The target is the ascorbate-specific PTS system EIIA component from Fusobacteriales.

Target sequence: MLKEFLNGNINLIKGTSDWEESVKTAANPLLEKGFISENYVNAMINDIKRLGFYIVLREGVAMPHSRPENGVSKTAMSLLKLKEPVKYGENEVKLIFILAAEDSEKHIEALTGFSELLQNDEEVEALMKAETTEEVIGIINKY

Starting minibinder sequence: RARAERAVQAENNRLFRQVQQLAQAIKELERRTGGGGETPELRALKAALHEKLDAVHFVLMNAPPLIEEIARQ

Computed backbone of the complex, before any changes:
């Protein structure tokens, strides 16, 4: 279930100054809980700088991630919802999902739920319009 | 580089769509059988879903070298 990986890691804020700040802010709950390391956060940011915004998966949605050897201690996800979009190159992003996957088996449940959500245009639009953390959680709990 | 970025994005979108389709087929089959037991058909769909999720994981974890390889072409 997607909600199991996002438990306690969902935040809604007004906005950030740039994409790099949005990645750091989105990753912070996982960093504070010890699920990822500072090196993992840096690896995600450095790969984006080097390779471009390949982690933008659809309009408005980014899923920054890196390899587990860069510093994943426990498979988890976080979601940062922005009220004001931030630019990832030419893309405007309001939903930043950080993925931390330590092995192939645990990531499968998270990716199934994420895929179902990502392909549902009405639910993604609902996430984009959400004004409270409770609204976001209510949507996520369906997956 | 921009072309390679879009190619990886397109492959991810294709794989995510296939995952959603398989997950939906599993839910539909379980609904029609009342969730009673695992049939050969249900087992096959779950195996196909697991295989597709492994492919998504591979692309996500290897996006940097995939982008570099595509850009060389």
């Amino acid at each position: 279930m997607l909600k199991e990986f996002l438990n306690g890691n969902i935040n809604l804020i007004k906005g950030t100054s740039d994409w790099e700040e949005s990645v750091k802010t989105a990753a912070n709950p996982l960093l504070e809980k010890g699920f990822i390391s500072e090196n993992y956060v840096n690896a995600m940011i450095n790969d984006i700088k080097r390779l471009g915004f390949y982690i933008v998966l659809r309009e408005g949605v980014a899923m920054p991630h890196s390899r587990p050897e860069n510093g994943v201690s426990k498979t988890a996800m976080s979601l940062l919802k922005l009220k004001e979009p931030v630019k990832y190159g030419e893309n405007e992003v309001k939903l930043i999902f950080i993925l931390a996957a330590e092995d192939s088996e645990k990531h499968i449940e998270a990716l199934t739920g994420f895929s179902e959500l990502l392909q549902n245009d009405e639910e993604v639009e609902a996430l984009m319009k959400a004004e409270t953390t409770e609204e976001v959680i209510g949507i996520i709990n369906k997956y | 580089r921009a072309r390679a970025e879009r190619a990886v994005q397109a492959e991810n979108n294709r794989l995510f769509r296939q995952v959603q389709q398989l997950a939906q087929a599993i839910k539909e089959l379980e609904r029609r059988t009342g969730g009673g037991g695992e049939t050969p058909e249900l087992r096959a769909l779950k195996a196909a879903l697991h295989e597709k999720l492994d492919a998504v994981h591979f692309v996500l974890m290897n996006a940097p070298p995939l982008i570099e390889e595509i850009a060389r072409q």

Every structure here, and every gain, loss or tie in binding, is a computational estimate rather than a measurement.

The first mutant carries R17H, which basically leaves predicted binding where it is. R17, on the binder's first helix, only grazes the target's Q119, so there seems to be little to lose. The mutant cannot be placed on the target with confidence, however, so what the histidine does is uncertain. The starting design remains the current lead.

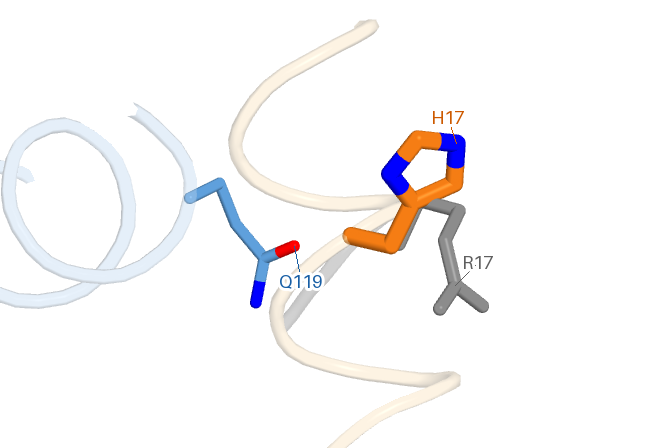
R17H beside the target's Q119, with the old side chain in gray, the new one in orange and the target residue in blue. Throughout, dashed lines are the polar contacts of just the one model drawn; only those that persist from model to model count as bonds in the text.

With N12R, predicted binding improves. N12, on helix 1, hardly reaches the target's L57, whereas arginine lies against L57 and hydrogen bonds to the backbone of Y54 and V56 in the same target loop. Its length and hydrogen-bond donors probably suit the exposed carbonyls there. Nearby, the binder's Q9 gains a bond to the Y54 backbone, its E5 shifts a backbone bond from the target's F53 to Y54, and its R1 lets go of the target's R50 and L51. This mutant becomes the current lead.

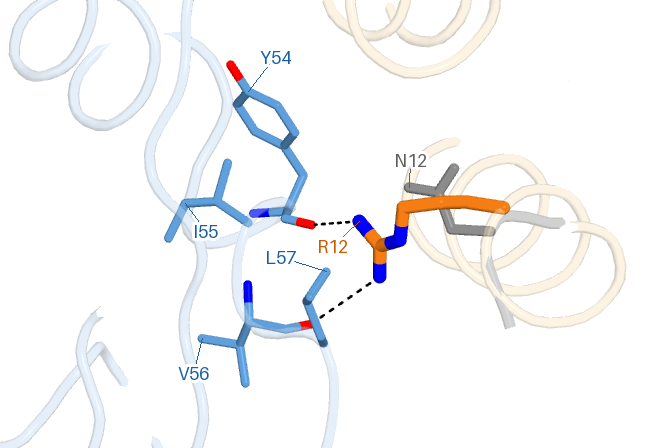
N12R with the target's Y54, I55, V56 and L57.

There is reason to expect that H57T makes binding to the target stronger. On the binder's second helix, H57 rests against the target's H107. Threonine keeps that contact and adds a hydrogen bond to H107, suggesting that a short side chain with a hydroxyl fits here better than a second ring. Although the binder's M61 loses touch with the target's S66, the edit is carried forward.

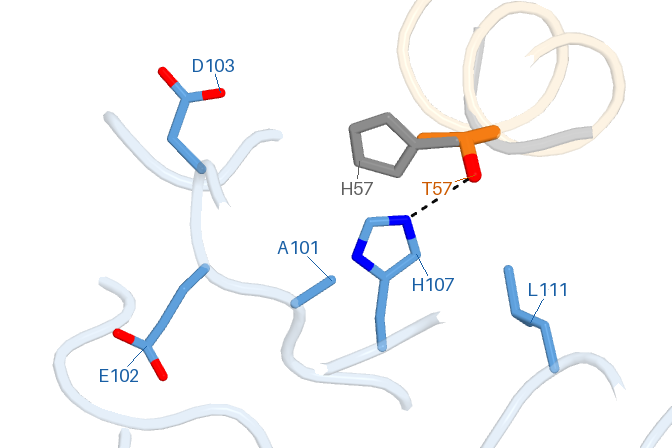
H57T among the target's A101, E102, D103, H107 and L111.

For the F16Q mutant, we'd expect binding to be far weaker than the current lead's. F16, on helix 1, nestles against the target's L57, F114, S115 and L118, and also makes a backbone hydrogen bond with S115. The glutamine version has no reliable placement, so its contacts are unknown. The likely trouble is that a polar amide cannot replace an aromatic ring in this largely hydrophobic patch. F16 stays.

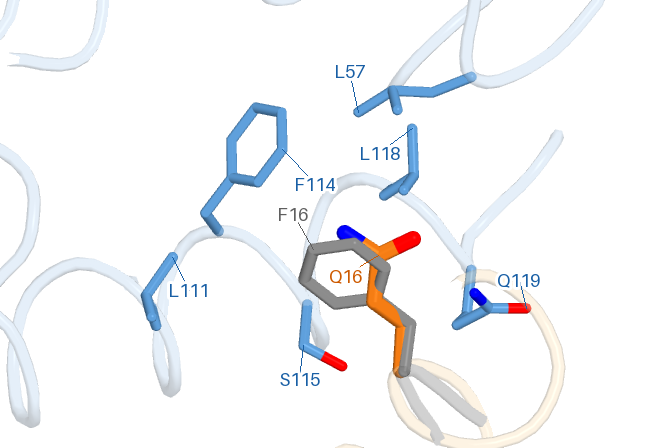
F16Q, laid onto the earlier design's pose, with the target's L57, L111, F114, S115, L118 and Q119.

Adding R17K to the binder should make little difference to predicted binding. Arginine and lysine both lean on the target's Q119, and both are long and positively charged, so the interface presumably sees much the same thing. The current lead keeps R17.

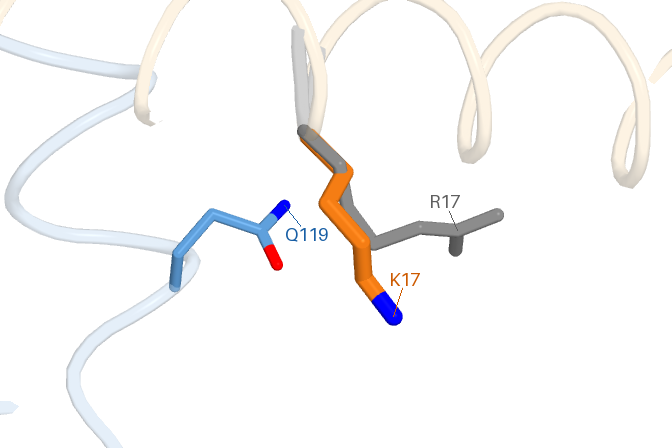
R17K next to the target's Q119.

As for N13Y, the binder is predicted to end up binding much worse. N13, on helix 1, only brushes the target's L57, and the mutant gives no trustworthy arrangement of the two proteins, so the contacts do not explain the drop. One possibility is that a bulky ring has no room beside the target loop. The edit is dropped.

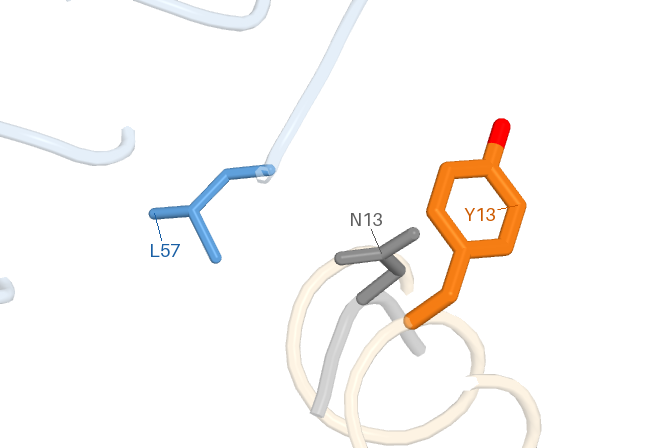
N13Y next to the target's L57.

Basically, Q20A pushes predicted binding upward. Q20, on helix 1, lies against the target's E116 and Q119 and has a backbone hydrogen bond with S115. Alanine touches all three residues, though that bond disappears, as does the one between the binder's F16 and S115. A small, helix-favoring side chain may sit more comfortably against this target helix, enough to outweigh the lost bonds. Q20A joins the current lead.

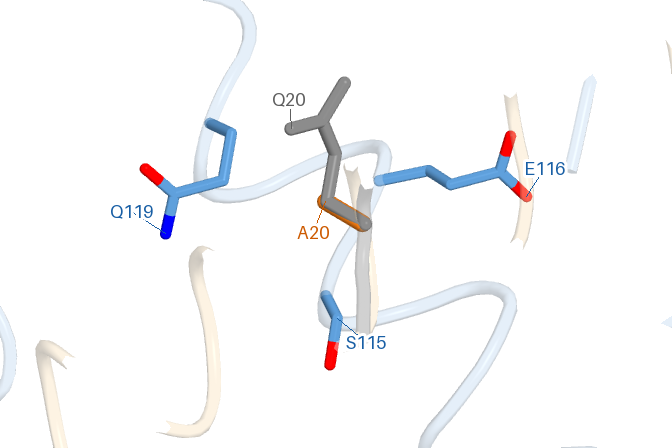
Q20A with the target's S115, E116 and Q119.

Predicted binding holds with A7E. Neither alanine nor glutamate at this helix 1 position makes a lasting contact with the target, so the new charge probably just meets solvent. The edit is not kept.

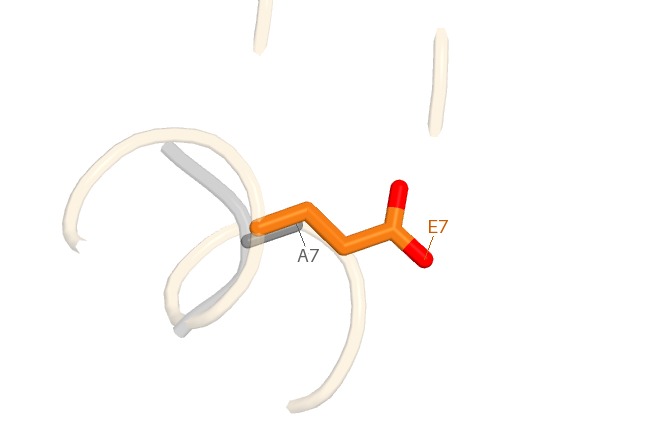
A7E, with no target residue close enough to be drawn.

There is reason to expect that T57V weakens binding. Valine is nearly the same shape as threonine and still touches the target's H107, but it has a methyl in place of the hydroxyl and cannot make the hydrogen bond. This close comparison suggests that the bond, beyond small size alone, is what makes threonine useful here. The current lead retains T57.

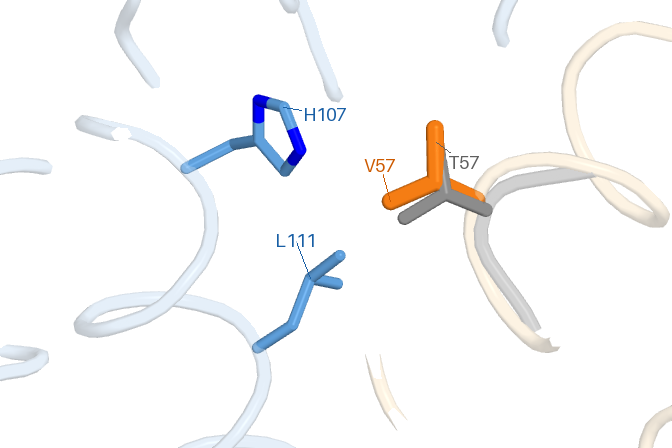
T57V beside the target's H107 and L111.

For the E5V mutant, we'd expect stronger binding than the current lead's. E5, near the start of helix 1, contacts the target's Y54 and hydrogen bonds to its backbone. Valine gives up the bond but stays against Y54. A compact nonpolar group may be a better neighbor for the aromatic ring than a carboxylate, which is costly to pull away from water. The edit is carried forward.

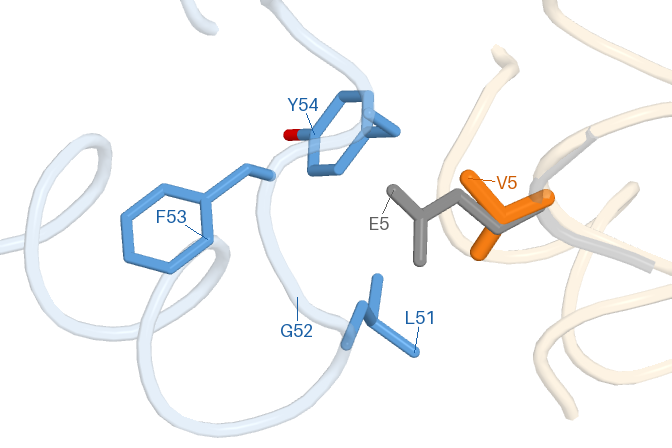
E5V with the target's L51, G52, F53 and Y54.

Adding F16R to the binder is expected to make binding far weaker. Arginine still meets the target's S115 and L118 and hydrogen bonds to the backbone of L57, but the ring's packing against L57 and F114 is gone. The binder's N13 and H50 also lose their bonds to the target's L57 backbone and E105, respectively. New contacts from the binder's M61 to the target's P68, and from P64 to the target's D47, evidently do not compensate. A charge seems poorly suited to this hydrophobic patch, and F16 stays.

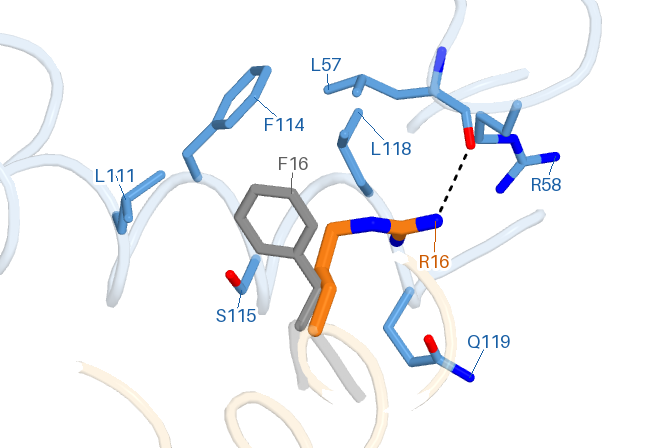
F16R among the target's L57, R58, L111, F114, S115, L118 and Q119.

As for L53P, the modelled binder ends up binding far worse. L53, on helix 2, presses against the target's I108 and L111, while proline reaches only I108. The binder's L60 also loses L111 and its F16 loses the target's L57, although its V19 and L49 pick up the target's T112. Proline lacks the backbone NH that a helix relies on, so it may distort helix 2 as well as removing hydrophobic surface. The edit is discarded.

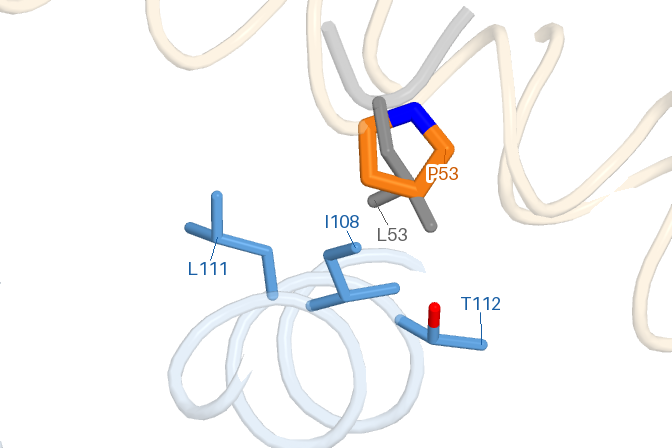
L53P with the target's I108, L111 and T112.

Q21E basically moves predicted binding neither up nor down. Although it follows A20 on helix 1, position 21 has no persistent target contact with either side chain. Successive residues in a helix point about a hundred degrees apart, so one can face the target while the next misses it. The current lead is unchanged.

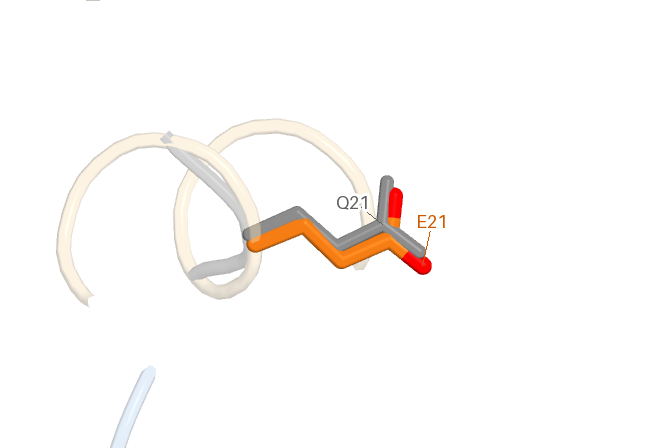
Q21E, with no target residue near enough to show.

With K27H, predicted binding holds steady. K27, on helix 1, forms a salt bridge with the target's E116, and histidine replaces it with a hydrogen bond to the same residue. Since histidine is mostly uncharged at neutral pH, a full positive charge appears unnecessary here. K27 is retained.

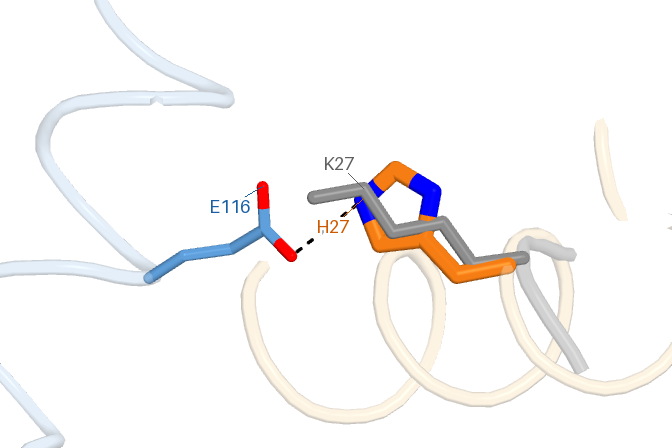
K27H beside the target's E116.

There is reason to expect that K27R makes binding neither stronger nor weaker. Arginine preserves lysine's salt bridge with the target's E116, and its broader charged group finds no additional partner. The current lead again keeps its lysine.

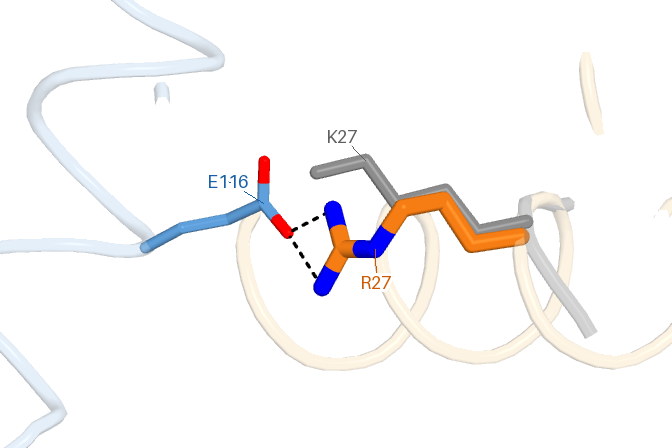
K27R beside the target's E116.

For the N13S mutant, we'd expect binding on par with the current lead's. In that lead, N13 hydrogen bonds to the backbone of the target's L57. Serine loses this bond and only skims the target's Q119, and the binder's Q9 loses its bond to the target's Y54 backbone. Those bonds appear dispensable, and the contrast with tyrosine suggests that size matters more at position 13. The edit is not adopted.

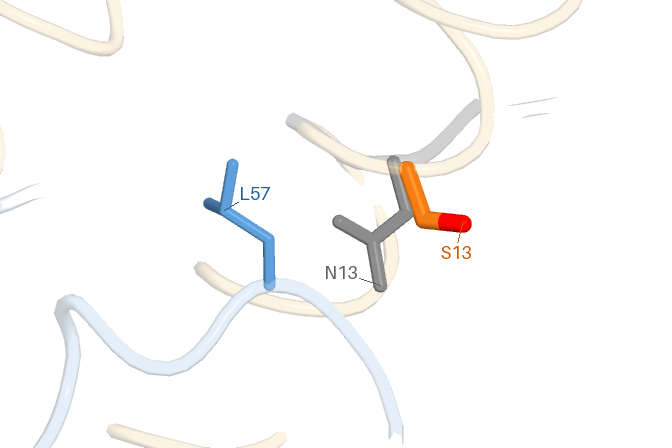
N13S near the target's L57.

Adding F16Q to the binder, which now also carries Q20A and E5V, should make predicted binding weaker. Glutamine hydrogen bonds to the target's S115 but gives up the ring's packing against L57, F114, S115 and L118. The binder's A20 also slips off S115, and its Q9 loses the bond to the target's Y54 backbone. The penalty is milder than in the earlier background, yet it again suggests that a polar side chain cannot stand in for the ring. F16 remains.

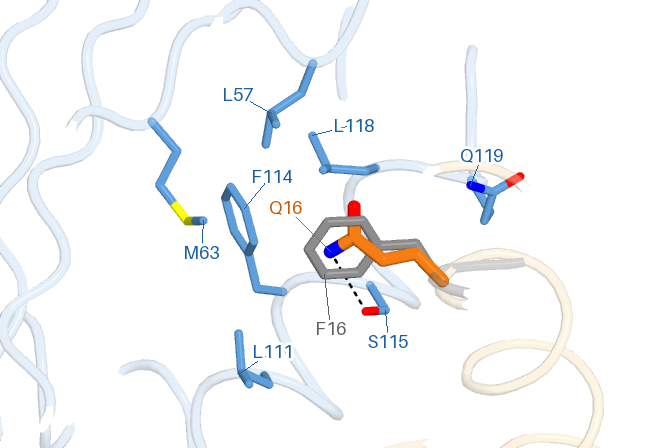
F16Q among the target's L57, M63, L111, F114, S115, L118 and Q119.

As for R17H, tried again on the current lead, the binder is predicted to bind about as well as before. Arginine rests against the target's Q119, and histidine hydrogen bonds to it instead. With arginine, lysine and histidine all faring alike, the exact nature of this contact seems to matter little. R17 stays.

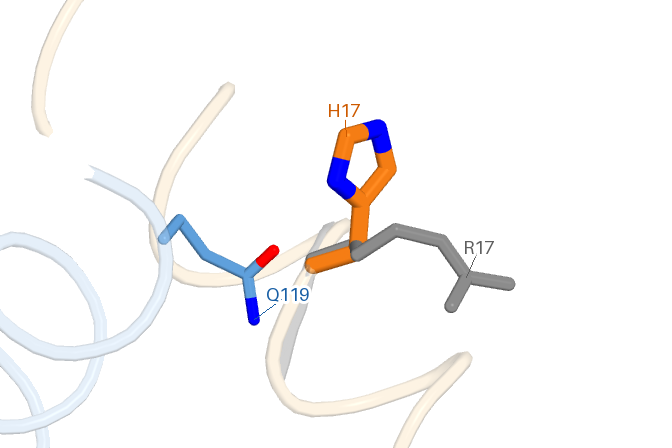
R17H with the target's Q119.

Basically, E68L leaves predicted binding level. E68, on helix 2, forms a salt bridge with the target's R50 and touches its L51, while leucine keeps only the L51 contact. The bridge may be worth little because water competes for both charges, or leucine's nonpolar contact may offset its loss. The edit is not carried forward.

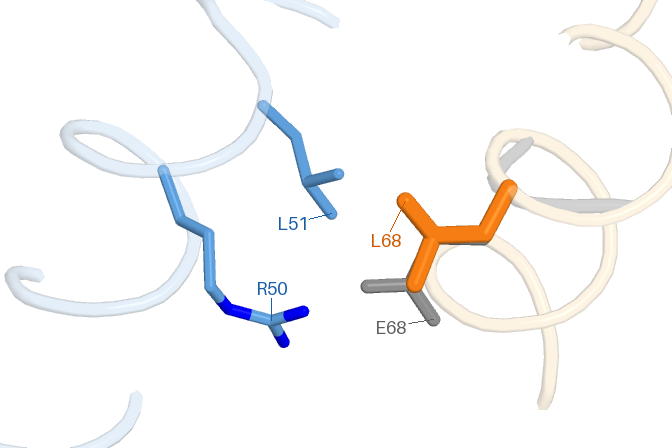
E68L beside the target's R50 and L51.

The best design overall is E5V/N12R/Q20A/H57T. It is predicted to bind far better than the starting design, and its interface is modelled with confidence.

Final minibinder sequence: RARAVRAVQAERNRLFRQVAQLAQAIKELERRTGGGGETPELRALKAALHEKLDAVTFVLMNAPPLIEEIARQ

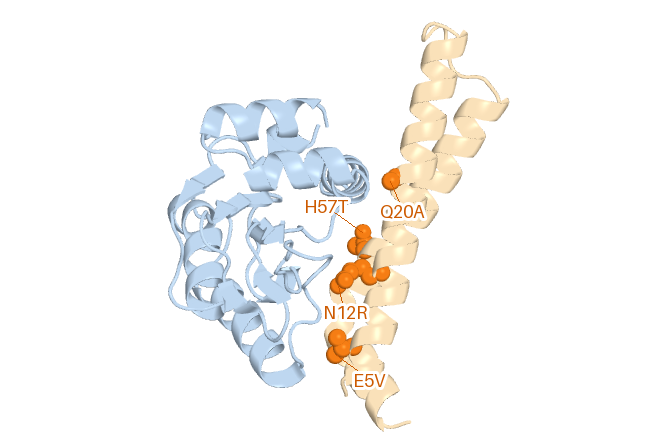
The whole final complex, with the target in pale blue, the binder in pale orange and the side chains that differ from the start as orange spheres.

The predictions favor a binder built around hydrophobic anchors. On helix 1, F16 covers the patch formed by the target's L57, F114 and L118. On helix 2, L53 meets the target's I108 and L111. The binder's L60 extends this surface onto the target's M63, H65 and L111, though its importance is not tested by any edit.

Around those anchors, the favored side chains match their neighbors in reach and chemistry. Binder position 12 does well with a long donor, arginine, that reaches the backbone of the target's Y54 and V56, and position 57 with a short hydroxyl-bearing residue, threonine, that bonds to the target's H107. Small nonpolar residues are preferred at position 5, where valine meets the target's Y54, and at position 20, where alanine meets the target's S115, E116 and Q119. Binder positions 7, 17, 21, 27 and 68 tolerate the substitutions tried, even where a salt bridge is lost.

The predictions argue against a polar or charged side chain at binder position 16, a bulky ring at 13, proline at 53 and removal of the hydroxyl at 57.